The starting design was a nanobody (VHH) that sat against helices and an adjoining loop of its target, an acylphosphatase from Phanerochaetaceae. All structures and binding outcomes here came from a prediction model; none was measured in an assay.

Target sequence: MALKSIEFSVSGLVQGVGYRYFVKGVARAEGLVGWVKNDPAGHVIGMAQGDGTAVETLKRELSIGPQHAKVTKVEVKSETSIDRLQFSSFNITY

Starting nanobody: DVQLQASGGGSVQAGGSLRLSCVASQNVSILEYLGWYRQVPGSQRERVALIFNSVAFYAGSVEGRFTISRDNAKNSIYLQMNNLKPEDSAVYYCRASRGNSYWGQGTQVTVSS

Co-folded model of the target and the binder:
Amino acid sequence: MALKSIEFSVSGLVQGVGYRYFVKGVARAEGLVGWVKNDPAGHVIGMAQGDGTAVETLKRELSIGPQHAKVTKVEVKSETSIDRLQFSSFNITY
Amino acid sequence: DVQLQASGGGSVQAGGSLRLSCVASQNVSILEYLGWYRQVPGSQRERVALIFNSVAFYAGSVEGRFTISRDNAKNSIYLQMNNLKPEDSAVYYCRASRGNSYWGQGTQVTVSS
Repeated sequence: MALKSIEFSVSGLVQGVGYRYFVKGVARAEGLVGWVKNDPAGHVIGMAQGDGTAVETLKRELSIGPQHAKVTKVEVKSETSIDRLQFSSFNITY
Repeated sequence: DVQLQASGGGSVQAGGSLRLSCVASQNVSILEYLGWYRQVPGSQRERVALIFNSVAFYAGSVEGRFTISRDNAKNSIYLQMNNLKPEDSAVYYCRASRGNSYWGQGTQVTVSS
């Protein structure tokens, strides 16, 4: 399967509700690598890489979030094909 | 490989309770992700609940009614389902992963009004 790389930004009530840890859990379960963090504007942003099917699963989960999040927008800032993964795991970053 | 055996499904009236069990062939304490999913015919399998390490997350439609848990001593994952509704009727699947993902066979839950 072709490897995909996405950059994303999630808007809404998404900070302080366990959103990043939810994303890490989903990403690792799907075999995705990359990172996720809070940004100063109140969004959750990140990058995810892996099998195209796994990336699509993450996109759907980003729109839902954990039980206390209220997602208003998921923006996929880029989506490209890649030849190899650029990270060794999926982590919350600073 | 981890093999998962799901059980505990059945028929109940709305408002009733069921407890689903999922027994793993290997130590669940080393599994990073444990989850329950459900599927109705013609739809994609949807996440109902997950534990990532020690933190549980739920779909909004089941929050406050369902509880996911694990018992490392019994290599088991549970889904306690309370105040069941007809829309909870589905085949329920357990999932576990650490790098690779492993699925149980389904167990049918049917909730009559």

Residues are numbered sequentially along each chain, not by an antibody scheme. In the binder's CDR2 loop, Phe52 lay across target Tyr21, Lys24, Gly25 and Arg28, and Phe57 rested against target Tyr21, Phe22 and Pro66. Binder Asn53 hydrogen-bonded to target Tyr21, and the backbone of binder Tyr58 to target Gln67. In CDR1, Tyr33 covered target Gly25 and Ala29. Salt bridges joined binder Glu32 to target Arg28, framework Arg47 to target Glu61, and CDR3 Arg95 to target Glu30.

Design 1 changed the binder's leucine 31 to methionine, asparagine 53 to glycine and glycine 99 to arginine, and gave a large predicted loss against the start. The binder could no longer be placed with confidence. Only Asn53 had held a steady contact, its hydrogen bond to target Tyr21. Glycine cannot make a side-chain bond and may have loosened the loop, though its effect was not isolated.

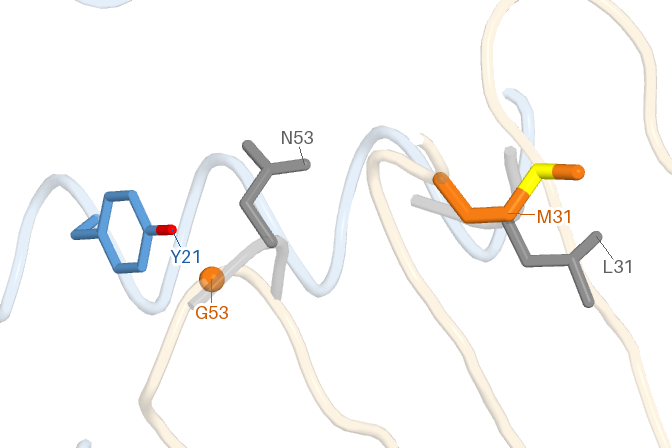
Asparagine 53 to glycine and leucine 31 to methionine with target Tyr21, with old side chains in gray, new ones in orange and target residues in blue. Throughout, dashed lines are the polar contacts of just the one model drawn; some don't hold up in repeat predictions, and the text doesn't count them.

Design 2 took tyrosine 33 to glutamate and serine 101 to lysine. The modelled interaction got much weaker, and no reliable pose emerged. Binder Tyr33 had covered target Gly25 and Ala29, and Ser101 had grazed the latter, so charges may have been poorly suited to this small nonpolar patch.

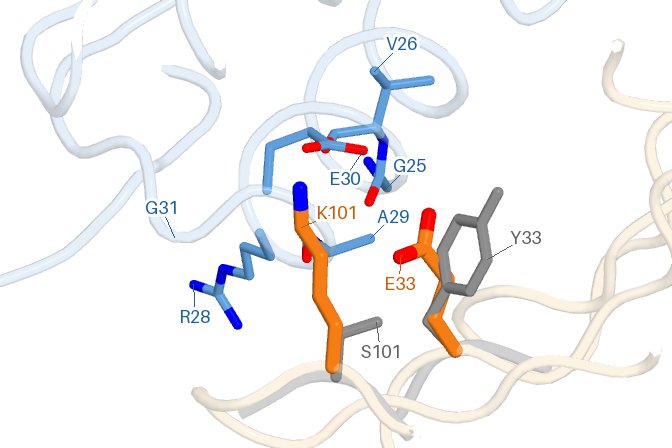
Tyrosine 33 to glutamate and serine 101 to lysine, overlaid on the earlier pose near target Gly25, Arg28, Ala29 and Glu30.

Design 3, phenylalanine 52 to valine with tyrosine 58 to glutamine, brought a predicted loss. The binder shifted, with Val52 settling on target Gly25, Val26 and Ala29, away from Tyr21. Binder Gln58 touched target Gln67 without the former backbone hydrogen bond, and binder Glu32 lost its salt bridge to target Arg28. The new arrangement apparently did not repay those losses.

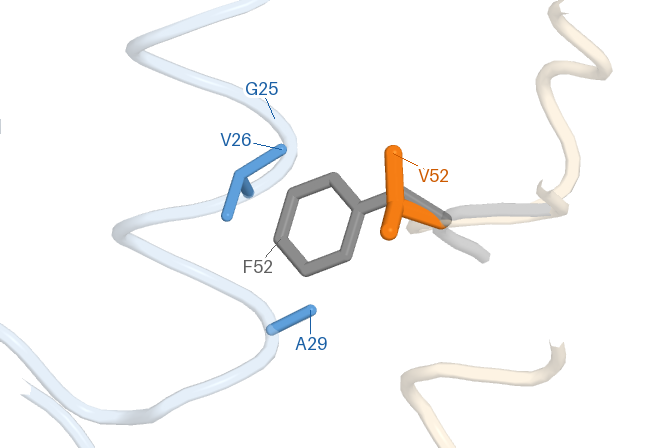
Phenylalanine 52 to valine beside target Gly25, Val26 and Ala29, with the old binder superimposed on the new pose.

Design 4 changed valine 28 to isoleucine and serine 97 to alanine. It gave a predicted gain and became the running best, with both substitutions carried forward. Binder position 28 had no steady contact before or after. Ala97, however, packed against target Ala29, which serine had only brushed. A better match between methyl groups was a plausible explanation, although the substitutions were not tested apart.

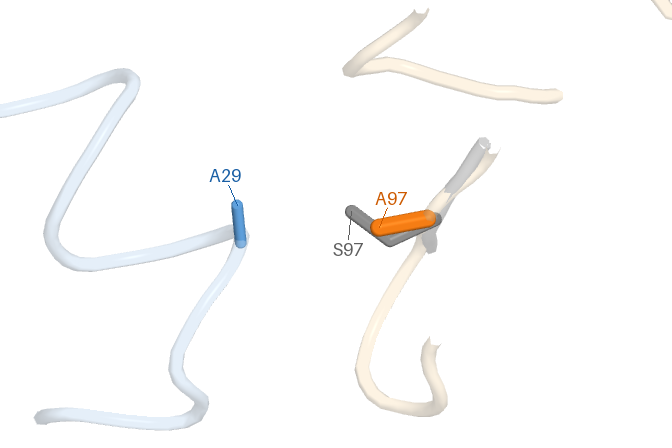
Serine 97 to alanine beside target Ala29.

In design 5, phenylalanine 52 to tyrosine, asparagine 53 to methionine and serine 101 to aspartate made the modelled interaction much weaker. The pose became uncertain. Methionine was unlikely to replace asparagine's hydrogen bond to target Tyr21, while the added hydroxyl at binder position 52 and the charge near target Ala29 may have lacked polar partners.

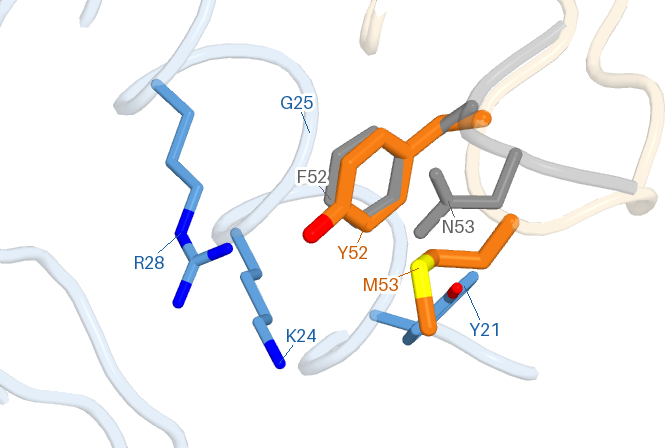
Phenylalanine 52 to tyrosine and asparagine 53 to methionine, overlaid on the earlier pose with target Tyr21, Lys24, Gly25 and Arg28.

Design 6 paired phenylalanine 57 to leucine with arginine 95 to tyrosine, for a large predicted loss. No dependable placement was found. The binder had given up both the ring that met target Tyr21, Phe22 and Pro66 and the positive charge that paired with target Glu30. Either could have mattered.

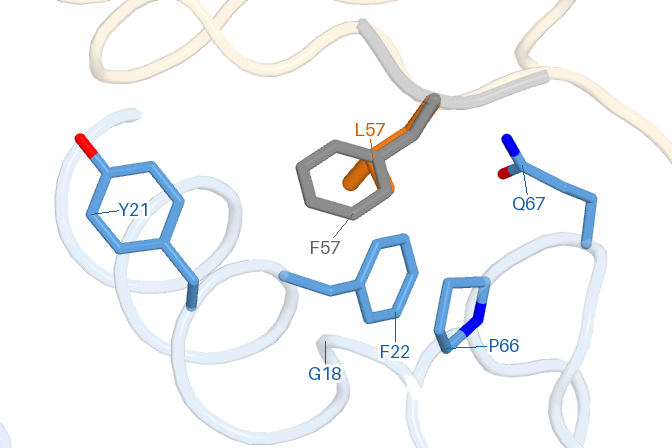
Phenylalanine 57 to leucine, overlaid on the earlier pose among target Tyr21, Phe22 and Pro66.

Design 7 changed phenylalanine 52 to threonine, valine 55 to alanine and phenylalanine 57 to tryptophan. A large predicted loss followed, with no trustworthy pose. All the original side chains had leaned on target Tyr21. Shrinking two and enlarging the other probably spoiled the fit around that ring.

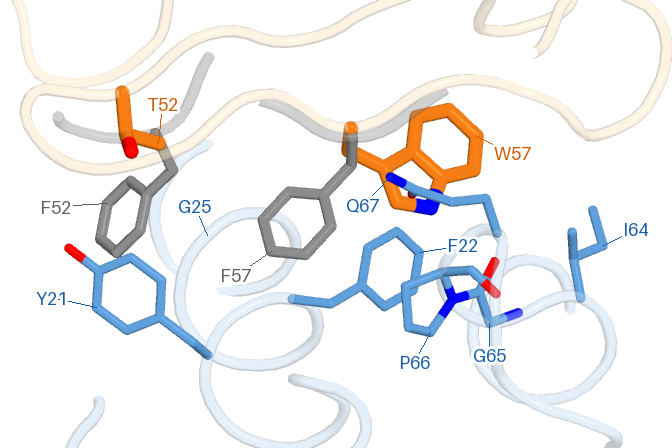
Phenylalanine 57 to tryptophan and phenylalanine 52 to threonine, overlaid on the earlier pose near target Tyr21, Phe22, Gly25 and Pro66.

Design 8 took tyrosine 33 to valine, asparagine 53 to aspartate and arginine 98 to glycine. The modelled interaction got stronger, and all three entered the running best. Binder Val33 lay against target Arg28 and Ala29, where tyrosine had covered Gly25 and Ala29. Binder Asp53 kept the hydrogen bond to target Tyr21 and now packed against it too, while position 98 still had no steady contact. Binder Glu32 and Arg95 added packing against target Arg28 and Ala29, respectively. The compact valine may have let these neighbours settle closer, but the gain belonged to the set.

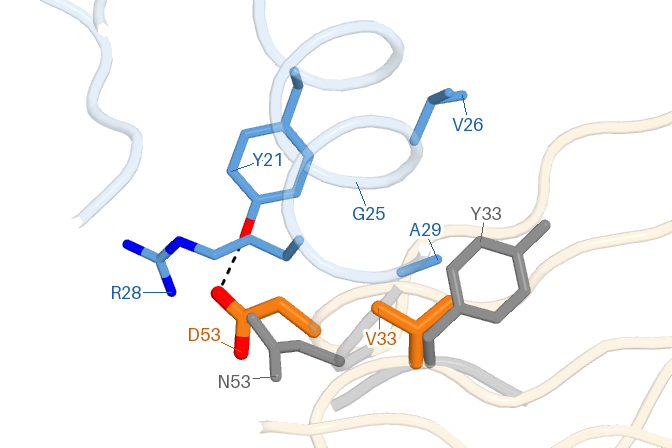
Tyrosine 33 to valine and asparagine 53 to aspartate with target Tyr21, Gly25, Arg28 and Ala29.

Design 9 combined valine 33 to tyrosine, serine 54 to aspartate and tyrosine 58 to leucine, and the predicted loss was large. The binder had no clear pose. Tyrosine replaced valine's fit against target Arg28 and Ala29, yet earlier designs had docked with it. Binder Ser54 had lacked steady contacts and Tyr58 had bonded to target Gln67 through its backbone, so the contacts did not explain the size of the loss.

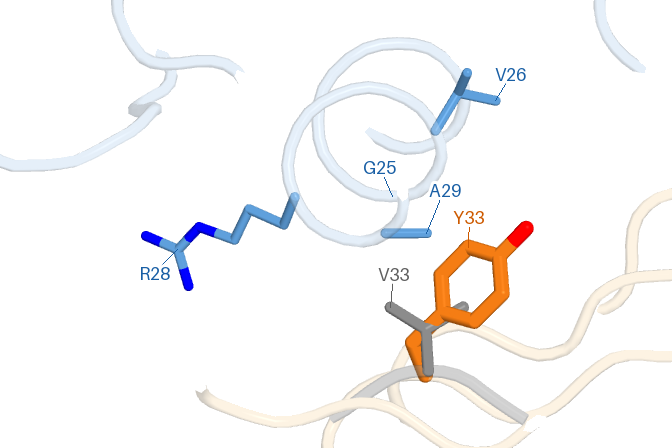
Valine 33 to tyrosine near target Gly25, Val26, Arg28 and Ala29.

With valine 33 to tyrosine, aspartate 53 to glycine and glycine 98 to arginine, design 10 had a much weaker modelled interaction. Binder Tyr33 returned to target Gly25 and Ala29, Gly53 scarcely reached target Tyr21, and Arg98 found no steady partner. Binder Ala97 came away from target Ala29, and binder Glu63 lost a hydrogen bond to target His68. A new backbone hydrogen bond between binder Phe52 and target Tyr21 apparently did not compensate.

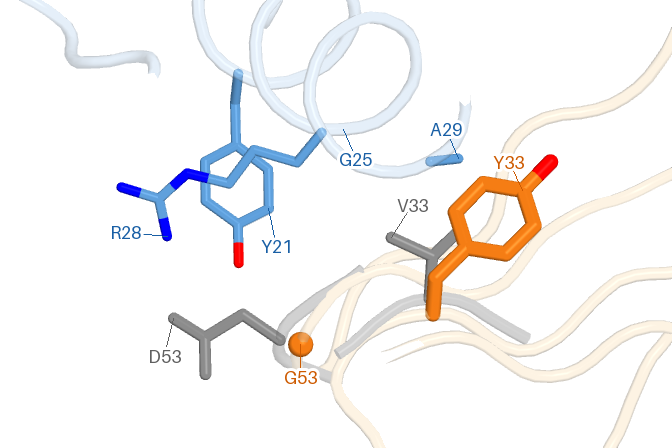
Valine 33 to tyrosine and aspartate 53 to glycine with target Tyr21, Gly25, Arg28 and Ala29.

Design 11 changed valine 33 to leucine, phenylalanine 57 to tyrosine and serine 101 to tryptophan. The result was a large predicted loss and an unresolved pose. Every substitution added bulk. Tryptophan may have crowded target Ala29, or the new hydroxyl may have fitted badly among target Tyr21, Phe22 and Pro66.

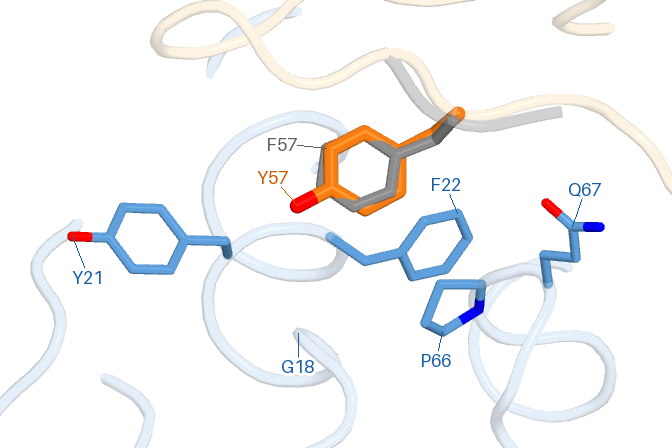
Phenylalanine 57 to tyrosine among target Gly18, Tyr21, Phe22, Pro66 and Gln67.

Alanine 56 to aspartate, phenylalanine 57 to leucine and serine 101 to threonine made up design 12, whose modelled interaction was weaker. Binder Leu57 kept target Phe22 but lost Tyr21 and Pro66, suggesting that leucine could not span the site as a flat ring did. Binder Asp56 made no steady contact, and Thr101 only grazed target Ala29, as serine had. The backbone hydrogen bond from binder Tyr58 to target Gln67 also went, although binder Asp53 gained a salt bridge to target Lys24.

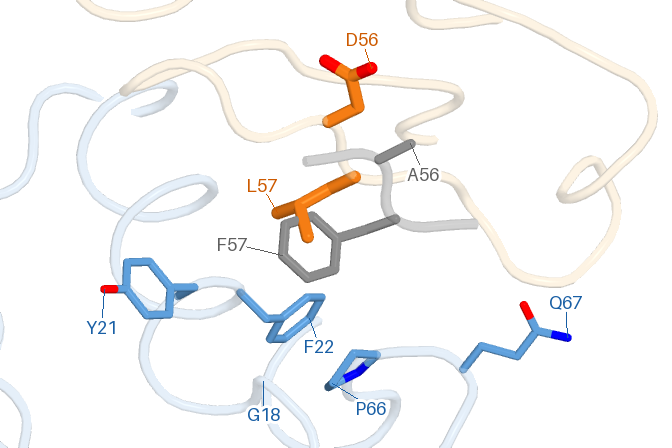
Phenylalanine 57 to leucine and alanine 56 to aspartate with target Tyr21, Phe22, Pro66 and Gln67.

Design 13 combined leucine 31 to methionine, serine 54 to glycine and alanine 56 to isoleucine. A predicted gain made it the running best. Binder positions 31 and 54 still lacked steady contacts, and Ile56 only brushed target Gln67, as alanine had. Framework Gln44 newly met target Arg60. The contacts of the substituted residues did not explain the gain, which may have come from a change in loop shape.

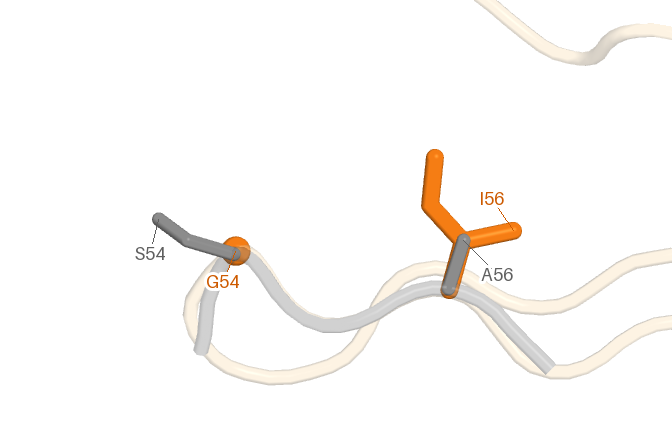
Alanine 56 to isoleucine and serine 54 to glycine, with no target residue near enough to be drawn.

Design 14 took phenylalanine 52 to threonine and valine 55 to isoleucine. The modelled interaction was essentially unchanged, and neither substitution was kept. Binder Thr52 touched only target Gly25, while Ile55 stayed against target Tyr21. Binder Asp53 traded its hydrogen bond to that tyrosine for a salt bridge to target Lys24, and binder Val33 reached target Gly25. The ring at position 52 thus seemed dispensable here, perhaps because its neighbours compensated.

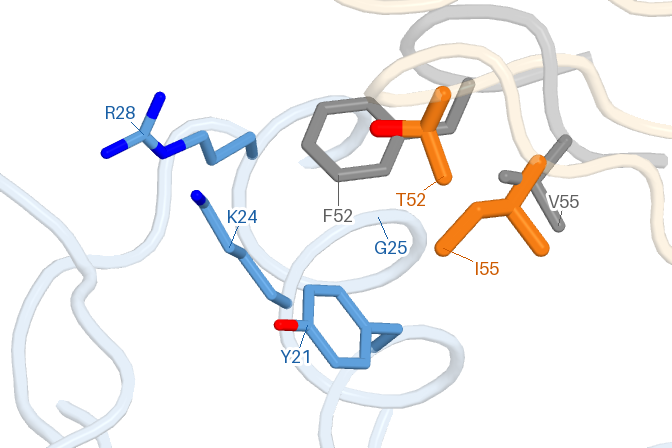
Phenylalanine 52 to threonine and valine 55 to isoleucine with target Tyr21, Lys24, Gly25 and Arg28.

In design 15, aspartate 53 to threonine and phenylalanine 57 to glycine produced a large predicted loss. The binder could not be reliably positioned. Glycine left no side chain to fill the space beside target Tyr21, Phe22 and Pro66, and threonine may also have disturbed the hydrogen bond to Tyr21.

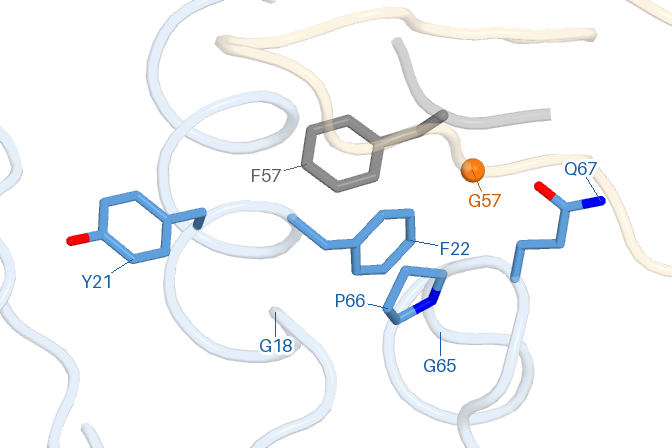
Phenylalanine 57 to glycine near target Tyr21, Phe22, Gly65 and Pro66.

Design 16 changed phenylalanine 52 to isoleucine, tyrosine 58 to alanine and arginine 95 to proline. The modelled interaction got much weaker, and the pose moved. Binder Ile52 lay on target Phe22 and Gly25, and Ala58 no longer held target Gln67. Binder Pro95 could make neither arginine's salt bridge to target Glu30 nor its hydrogen bond to the backbone of target Ala29. New salt bridges from binder Arg45 and Asp53 to target Glu30 and Lys24, respectively, were apparently not enough.

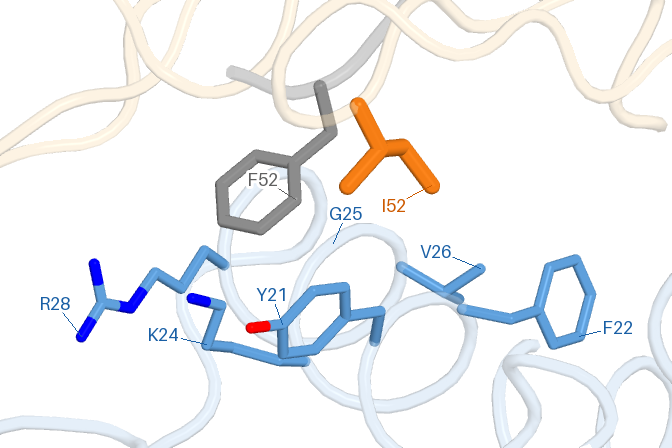
Phenylalanine 52 to isoleucine with target Tyr21, Phe22, Gly25 and Arg28.

Design 17 paired phenylalanine 57 to tyrosine with arginine 95 to tryptophan and showed a large predicted loss. No convincing pose remained. Tryptophan had no charge to offer target Glu30, and tyrosine brought a polar group to the largely nonpolar site at target Phe22 and Pro66. Their effects could not be separated.

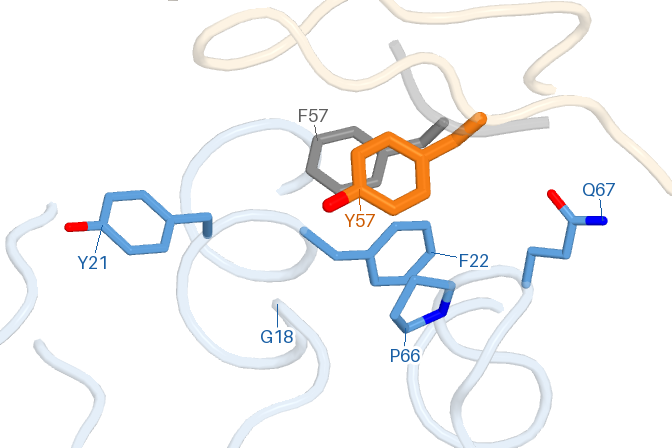
Phenylalanine 57 to tyrosine beside target Tyr21, Phe22, Pro66 and Gln67.

Design 13 was the best overall, with a confidently modelled interface and a large predicted gain over the start. It carried Ile28 and Ala97 from design 4, Val33, Asp53 and Gly98 from design 8, and its own Met31, Gly54 and Ile56.

Final nanobody: DVQLQASGGGSVQAGGSLRLSCVASQNISIMEVLGWYRQVPGSQRERVALIFDGVIFYAGSVEGRFTISRDNAKNSIYLQMNNLKPEDSAVYYCRAAGGNSYWGQGTQVTVSS

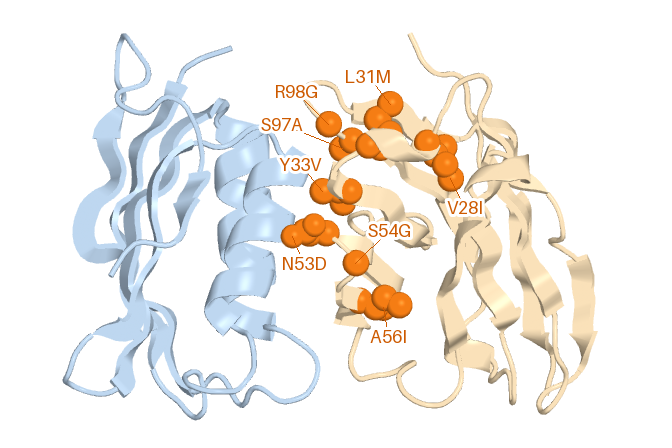
The whole final complex, with the target in pale blue, the binder in pale orange and side chains that differ from the start as orange spheres.

Against this target, the predictions favored close nonpolar packing bordered by matched charges. Phenylalanine suited binder position 57, where it spanned target Tyr21, Phe22 and Pro66. Every design with leucine, tyrosine, tryptophan or glycine there showed a predicted loss, though always alongside other substitutions. Target Tyr21 was further served by a short hydrogen-bonding side chain at binder position 53, aspartate in the best design, and by valine or isoleucine at 55. Binder Phe52 covered the target helix broadly, but threonine was tolerated in combination with Ile55. Around target Ala29, the favored designs used small nonpolar side chains, binder Val33 and Ala97.

At the margins, the predictions favored keeping binder Glu32 opposite target Arg28 and binder Arg95 opposite target Glu30, along with the backbone hydrogen bond from binder Tyr58 to target Gln67. Framework Arg47 and Glu63 also held target Glu61 and His68, respectively, but were never varied. The changes to avoid, each judged only in combination, were replacing binder Phe57, Tyr58 or Arg95, putting glycine at binder position 53, and bringing new charges or a bulky tryptophan up to target Ala29.